# Shaping an antibody interface with a CheY-like chemotaxis protein

The target is a bacterial CheY-like chemotaxis protein: MKPIKILLVEDNEGDIVLTCDALEDCRIVNEVTVIRDGESAINFFKNLKDKDSRPDLVLLDINLPKKNGIEVLIFLKNNETYKQMPVIMLTTSSSEKDITLSYKNYANCYITKPIEVAEFMEAITKIEEFWFNIVTIPQR

The starting antibody Fv, with heavy (H:) and light (L:) chains each numbered sequentially: VH: DVKLQESGGGLVQPGGSLKLSCAASGFTFSSYRMSWVRQTPEKRLEWVAYISIDGSNKYYPDTVKGRFTISRDNAKNTLYLQMNSLKEDTAMYYCARIDTWNYQGMHMDVWGAGTTVTVSS VL: DIQMTQSPSSLSASLGGKVTITCKASQDIPDFLAWYQHKPGKGPRLLIHYASRLQPGIPSRFSGSGSGRDYSFSISNLEPEDIATYYCLQYFSTWTFGGGTKLEIK

Computed backbone of the complex, before any changes:
Amino acid sequence: MKPIKILLVEDNEGDIVLTCDALEDCRIVNEVTVIRDGESAINFFKNLKDKDSRPDLVLLDINLPKKNGIEVLIFLKNNETYKQMPVIMLTTSSSEKDITLSYKNYANCYITKPIEVAEFMEAITKIEEFWFNIVTIPQR
Amino acid sequence: DVKLQESGGGLVQPGGSLKLSCAASGFTFSSYRMSWVRQTPEKRLEWVAYISIDGSNKYYPDTVKGRFTISRDNAKNTLYLQMNSLKEDTAMYYCARIDTWNYQGMHMDVWGAGTTVTVSS
Amino acid sequence: DIQMTQSPSSLSASLGGKVTITCKASQDIPDFLAWYQHKPGKGPRLLIHYASRLQPGIPSRFSGSGSGRDYSFSISNLEPEDIATYYCLQYFSTWTFGGGTKLEIK
Repeated sequence: MKPIKILLVEDNEGDIVLTCDALEDCRIVNEVTVIRDGESAINFFKNLKDKDSRPDLVLLDINLPKKNGIEVLIFLKNNETYKQMPVIMLTTSSSEKDITLSYKNYANCYITKPIEVAEFMEAITKIEEFWFNIVTIPQR
Repeated sequence: DVKLQESGGGLVQPGGSLKLSCAASGFTFSSYRMSWVRQTPEKRLEWVAYISIDGSNKYYPDTVKGRFTISRDNAKNTLYLQMNSLKEDTAMYYCARIDTWNYQGMHMDVWGAGTTVTVSS
Repeated sequence: DIQMTQSPSSLSASLGGKVTITCKASQDIPDFLAWYQHKPGKGPRLLIHYASRLQPGIPSRFSGSGSGRDYSFSISNLEPEDIATYYCLQYFSTWTFGGGTKLEIK
């Protein structure tokens, strides 16, 4: 059984730990790659060697150093190879500007991070259940 | 046991050609990306070729591009390196497996013992 | 292309001691760094990947750390079998090895 490939683009170490812990506890076997800034995230995609190395899903924070998450989203959704890949914004920002701009740039989903640890981990579990148990994702 | 065994090294004249083989055992060869890496007489390690699982993507550094061709036969569990127009290519050549099950897994995880290629007149 | 500068090029240390080897990348390689041990007559042996993740079966006296462009590899409680040449590898953009560090035990 092939692990689901998840790219987590996040610079907050606490949130990285919580997200990785929640995904490790999920029923579906998954692999998580962590990138901590937007410039490195864009370069990660530019450096991919084949379609089997592409993520199945991207969890993307907006507040990133060097290039922010909206810039990463725009890069992905303007790229013919990657625009069909699910990109889920997972961010502390609840501003209407960020929500609107994300959907205008074809984010598949926007989730404001819960403050409470238990709710945060539950949100990650629900993302996994929905996107990998219910939703049909395009082939890589 | 996961094993890689290179063969086909030897002495060759400048401008000559040589084909290396790498026999794989102990794992599902057709599920793994493969590479060739060489160690120069100066003890430097240099990546020289990459091939994707189905052979559809191949990459080379500029130093060997156009002269070397990587290929694989998944039915025979064998990796190849065709080397043409040999010049400053004297080295120990290693076959190396690229890990597919680690999410940071584009590194070489298993290597053969190597085969020596010497280019001299 | 990403350049890797590995230091020192050679190193001599006592049994039971500790050594540290460094690699510096010419640009950020977000933890896409591996460390190898290479002994004559054998292929390189993977010790550490993703900067700090120890391979199964590798003793915990080997460790890796660092981030961004600056990475370190350490061996504590040096043993005679640790005599080898050590290489870092960046695998973020193609594959570039450091120049190597020859370790001798005095």

All structures and binding changes here are computed predictions, not measurements.

## The light-chain loops and CDR-H3

Q: Is the L:F92Y mutant predicted to bind better than the starting sequence, worse, or the same?

A: Far worse. In CDR-L3, L:Phe92 rests against the target's helical Asn43 and Phe44, and its backbone hydrogen-bonds to Asn47. Tyrosine adds only a hydroxyl, yet the mutant cannot be placed reliably, which suggests a closely fitted site.

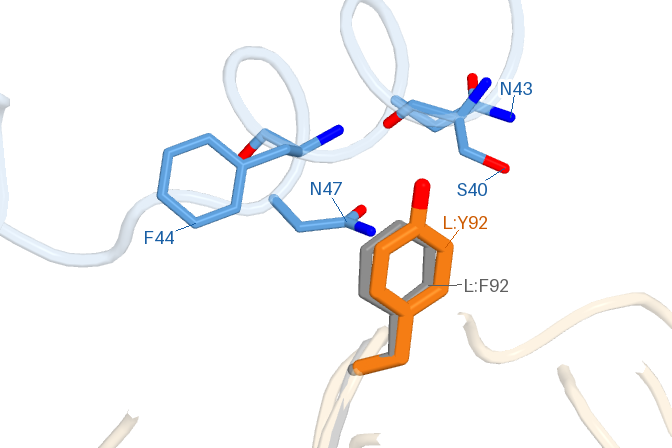
L:F92Y is overlaid on the parent pose near target Ser40, Asn43, Phe44 and Asn47, with the old side chain gray, the new one orange and the target blue. The close-ups each come from a single predicted structure, whose polar contacts are dashed; the text counts only contacts that most of the models share.

Q: Is tighter or looser binding expected after L:D31G + L:S93T?

A: Much looser, with no dependable binding mode. In the parent sequence, L:Asp31 of CDR-L1 forms a salt bridge with target Arg36, while L:Ser93 of CDR-L3 only grazes Asn47. Losing the charge pair is a plausible cause, but the two substitutions are not separated.

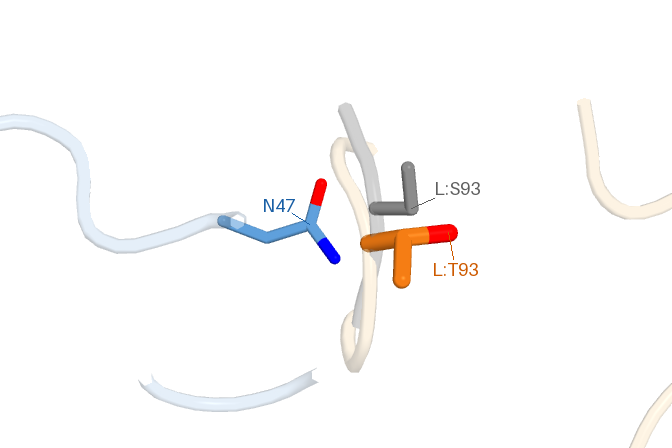
L:S93T is shown beside target Asn47.

Q: Is H:Y103H + L:D31L predicted to harm or help the complex?

A: It does severe harm, leaving no credible complex. H:Tyr103 of CDR-H3 lies along target strand residues Glu31, Val32 and Thr33, with backbone hydrogen bonds to Glu31 and Thr33. Histidine offers less packing surface, and leucine cannot pair with target Arg36, so either could be responsible.

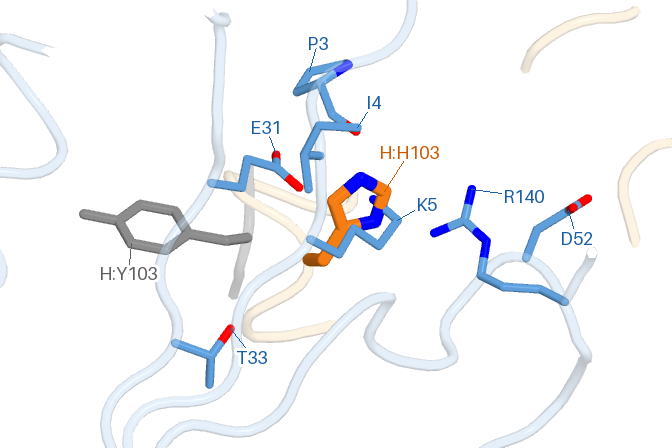
H:Y103H is overlaid on the parent pose near target Lys5, Glu31 and Thr33.

Q: Would the L:F92L mutant be expected to lose its grip on the target?

A: Yes, to a large degree, and its placement becomes uncertain. Leucine stays hydrophobic but lacks the flat ring that meets target Asn43 and Phe44. Since tyrosine also fails, this site seems to need phenylalanine's particular shape.

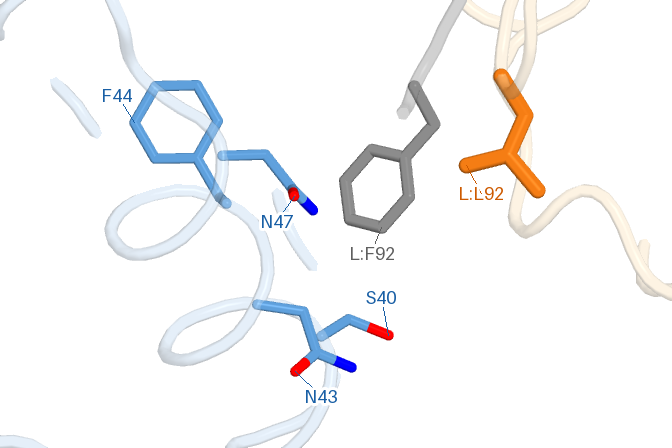
L:F92L is shown with target Ser40, Asn43, Phe44 and Asn47.

Q: Should I worry that L:D31W might wreck binding?

A: Yes, predicted binding is far worse, with no trustworthy pose. This substitution isolates L:Asp31, trading its bridge to target Arg36 for a bulky neutral ring. Every replacement tried here removes the acid, so charge is the likely requirement.

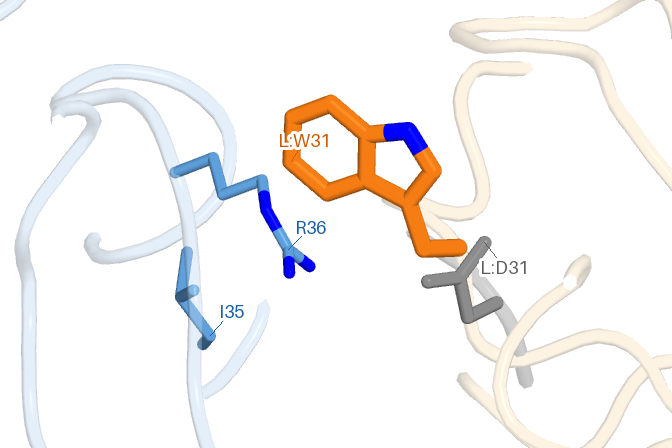
L:D31W is shown with target Ile35 and Arg36.

Q: In what direction, if any, does L:W95Y move predicted binding?

A: Downward. L:Trp95 of CDR-L3 lies against target Lys49, as does its replacement, and H:Gln104 gains packing with target Thr33. These contacts do not explain the decline, though the smaller ring may cover the lysine less well.

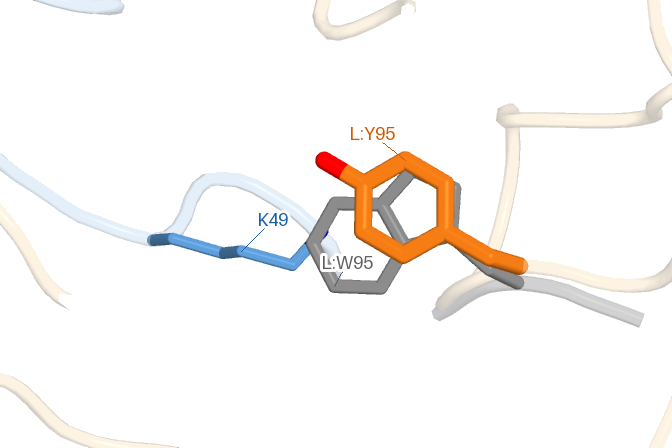
L:W95Y is shown beside target Lys49.

Q: Is H:Y103I + L:F92M modelled as better than the parent sequence, worse, or the same?

A: Far worse, and no convincing arrangement emerges. Aromatic rings disappear from both the target's Glu31–Thr33 strand and its Asn43–Phe44 helix. The earlier sensitivity of L:Phe92 makes the methionine suspect, without clearing the isoleucine.

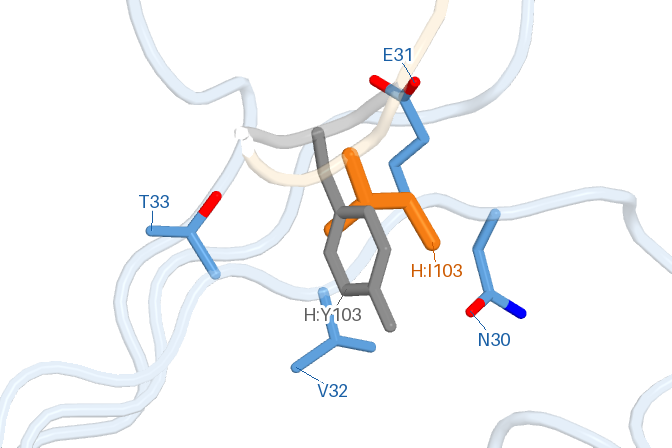
H:Y103I is overlaid on the parent pose near target Asn30, Glu31, Val32 and Thr33.

## The heavy-chain loops and CDR-L2

Q: Is computed binding tighter or looser after H:I53K?

A: Tighter, and this mutant becomes the parent sequence. H:Ile53 of CDR-H2 hardly reaches target Asp52, whereas lysine forms a salt bridge with it, apparently outweighing the like charge of nearby target Lys2. CDR-H3 adjusts too: H:Asn102 packs against target Glu31, H:Tyr103 hydrogen-bonds to the Ile6 backbone, and H:Gln104 hydrogen-bonds to Thr33.

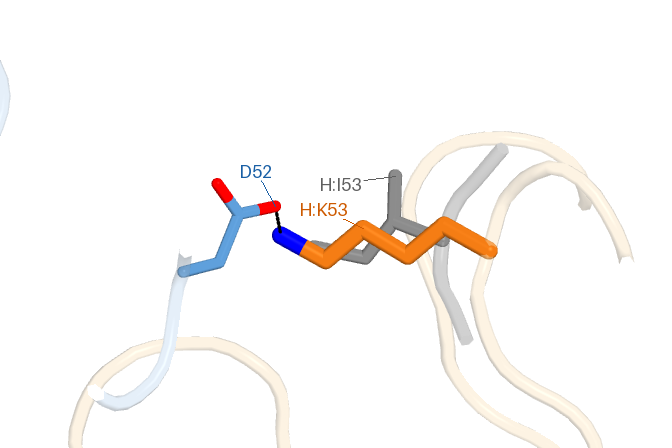
H:I53K is shown beside target Asp52.

Q: Is H:R33M + L:R53K harmful or helpful to the modelled complex?

A: Very harmful, with no reliable pose. H:Arg33 of CDR-H1 forms a salt bridge with target Asp50 and a hydrogen bond with Ser53, which methionine is ill equipped to replace. L:Arg53 of CDR-L2 merely brushes target Val32, and lysine keeps its charge, so the heavy-chain substitution is the likelier, though unproven, cause.

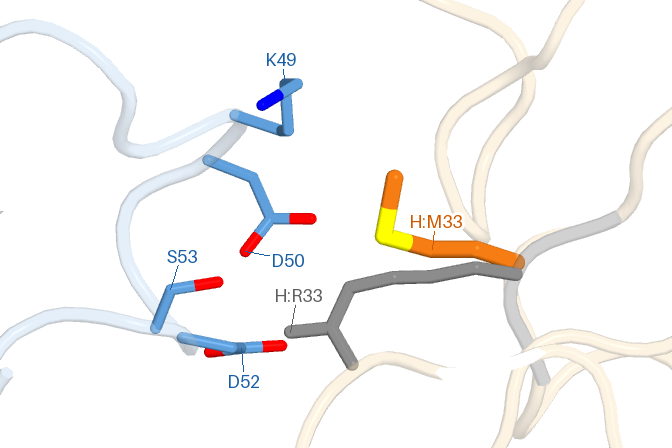
H:R33M is overlaid on the parent pose near target Lys49, Asp50, Asp52 and Ser53.

Q: Would H:N57Y + L:Y50S be expected to loosen the antibody's grip?

A: Yes, greatly, and its position becomes unclear. H:Asn57 of CDR-H2 sits against target Asp50, while L:Tyr50 of CDR-L2 hydrogen-bonds to the target's Val34 backbone. Tyrosine might crowd the first site, or serine might fall short of the second.

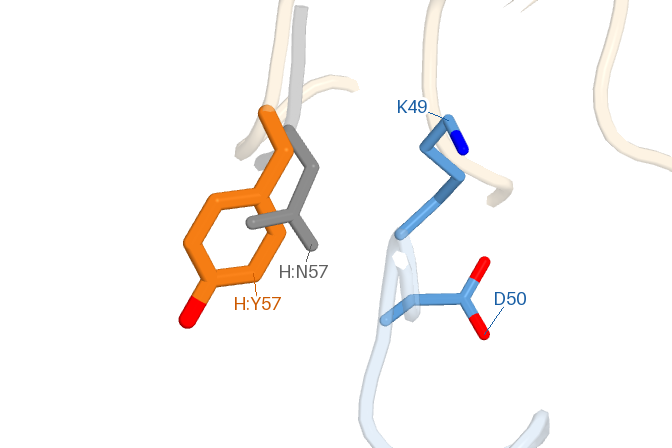
H:N57Y is overlaid on the parent pose near target Lys49 and Asp50.

Q: Is there reason to fear that H:Y103M ruins binding?

A: No, predicted binding is about the same, and the parent sequence is kept. H:Tyr103 now contacts target Lys5, Thr33, Phe44 and Ser53, besides bonding to the Ile6 backbone. Methionine nestles among Lys5, Ile6, Thr33, Phe44 and Pro55, with a backbone hydrogen bond to Glu31, which may compensate for the lost ring and hydroxyl.

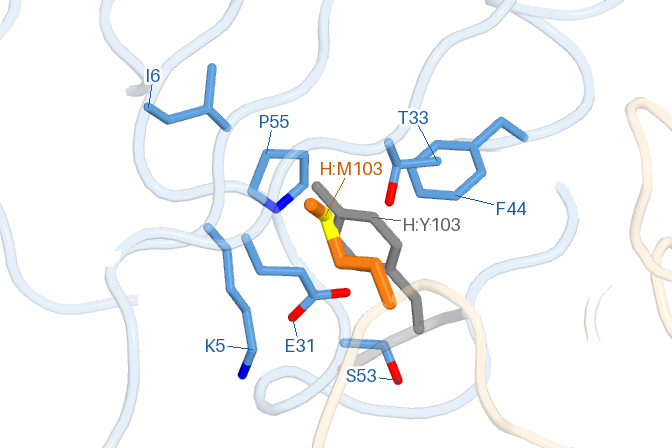
H:Y103M is shown with target Lys5, Ile6, Glu31, Thr33, Phe44 and Pro55.

Q: Which way, if any, does L:D31W + L:Y50F move predicted binding?

A: Sharply downward, with no dependable pose. The pair removes the acid facing target Arg36 and the hydroxyl bonded to the Val34 backbone. L:D31W is very damaging alone, so little can be concluded about L:Y50F.

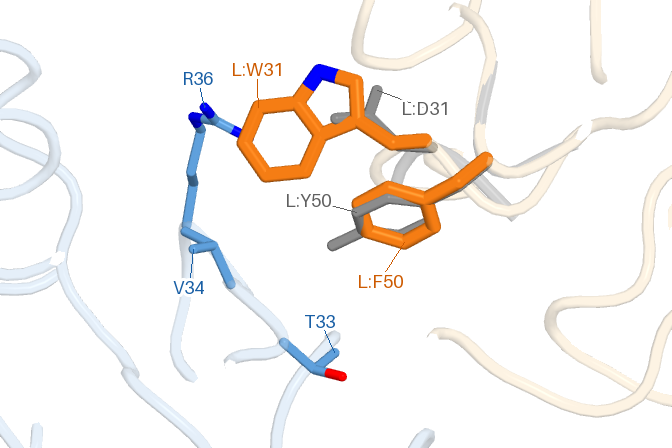
L:D31W + L:Y50F is overlaid on the parent pose near target Thr33, Val34 and Arg36.

## Around the target's Lys49–Asp50 loop

Q: Is L:S93G + L:T94D predicted to bind better, worse, or the same?

A: Better, and both CDR-L3 substitutions join the parent sequence. L:Thr94 scarcely meets target Lys49, but aspartate forms a salt bridge with it. Glycine, like serine, only skims target Asn47. The bridge may drive the gain, although glycine's flexibility could contribute. Meanwhile, H:Tyr103 loses its packing against target Thr33 and Phe44, and H:Gln104 its hydrogen bond to Thr33.

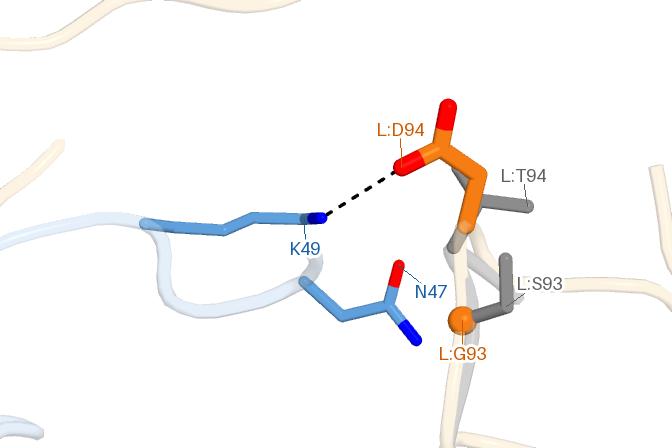
L:S93G + L:T94D is shown with target Asn47 and Lys49.

Q: Is modelled binding tighter or looser after H:R33Y + H:Y103M?

A: Much looser. H:Tyr33 touches and hydrogen-bonds to target Asp50, but lacks arginine's salt bridge and its bond to Ser53. Where H:Tyr103 only grazes target Val32 and Thr33, methionine contacts Lys5, Ile6, Thr33 and Pro55 and makes a backbone hydrogen bond to Glu31.

The pose shifts, however: H:Tyr50 loses its hydrogen bond to target Asp50, H:Asn57 its packing there, and L:Asp94 its bridge to Lys49. Because H:Y103M alone is roughly neutral in the previous parent, suspicion falls on losing the arginine.

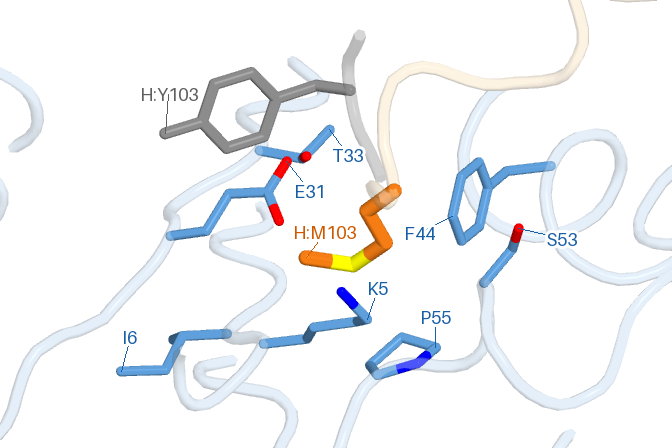
H:Y103M is shown near target Lys5, Ile6, Thr33 and Pro55, with the parent overlaid on the new pose.

Q: Is H:Y50F + L:Y50H expected to harm or help the complex?

A: It helps, and both substitutions are kept. In CDR-H2, phenylalanine preserves tyrosine's packing against target Lys49 but gives up the hydrogen bond to Asp50. In CDR-L2, tyrosine by now only brushes target Val34, and histidine makes no lasting contact. The contacts do not explain the gain, and neither substitution can be credited alone.

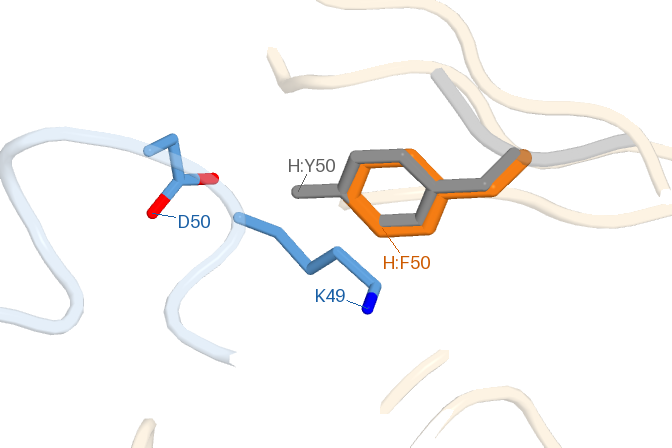
H:Y50F is shown with target Lys49 and Asp50.

## The whole interface

The best design carries H:Y50F + H:I53K + L:Y50H + L:S93G + L:T94D. Its interface is confidently modelled, and it is predicted to bind far better than the start.

Its sequence: VH: DVKLQESGGGLVQPGGSLKLSCAASGFTFSSYRMSWVRQTPEKRLEWVAFISKDGSNKYYPDTVKGRFTISRDNAKNTLYLQMNSLKEDTAMYYCARIDTWNYQGMHMDVWGAGTTVTVSS VL: DIQMTQSPSSLSASLGGKVTITCKASQDIPDFLAWYQHKPGKGPRLLIHHASRLQPGIPSRFSGSGSGRDYSFSISNLEPEDIATYYCLQYFGDWTFGGGTKLEIK

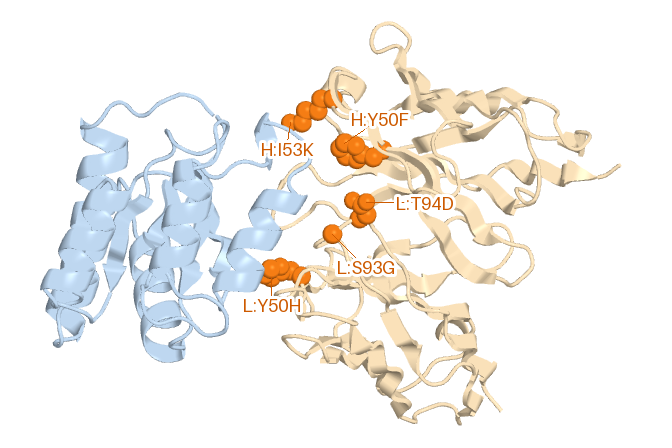
The final complex shows the target in pale blue and the antibody in pale orange, with side chains that differ from the start as orange spheres.

The predictions favor complementary charges: H:Arg33 facing target Asp50, H:Lys53 facing Asp52, L:Asp31 facing Arg36 and L:Asp94 facing Lys49. L:Asp28 also pairs with target Lys66, though it is never varied.

They also favor well-fitted rings, with phenylalanine at L:92 against the target's Asn43–Phe44 helix and tryptophan at L:95 against Lys49. H:Phe50, H:Tyr59 and H:Met106 surround that same lysine. H:103 appears to accept tyrosine or methionine near target Thr33, and neither chain needs tyrosine at position 50 in the final background.

The predictions argue against removing the charge at L:31, replacing L:Phe92 even with a close relative, or shrinking L:Trp95 to tyrosine. Neutralizing H:Arg33 also looks costly, although that evidence comes only from paired substitutions.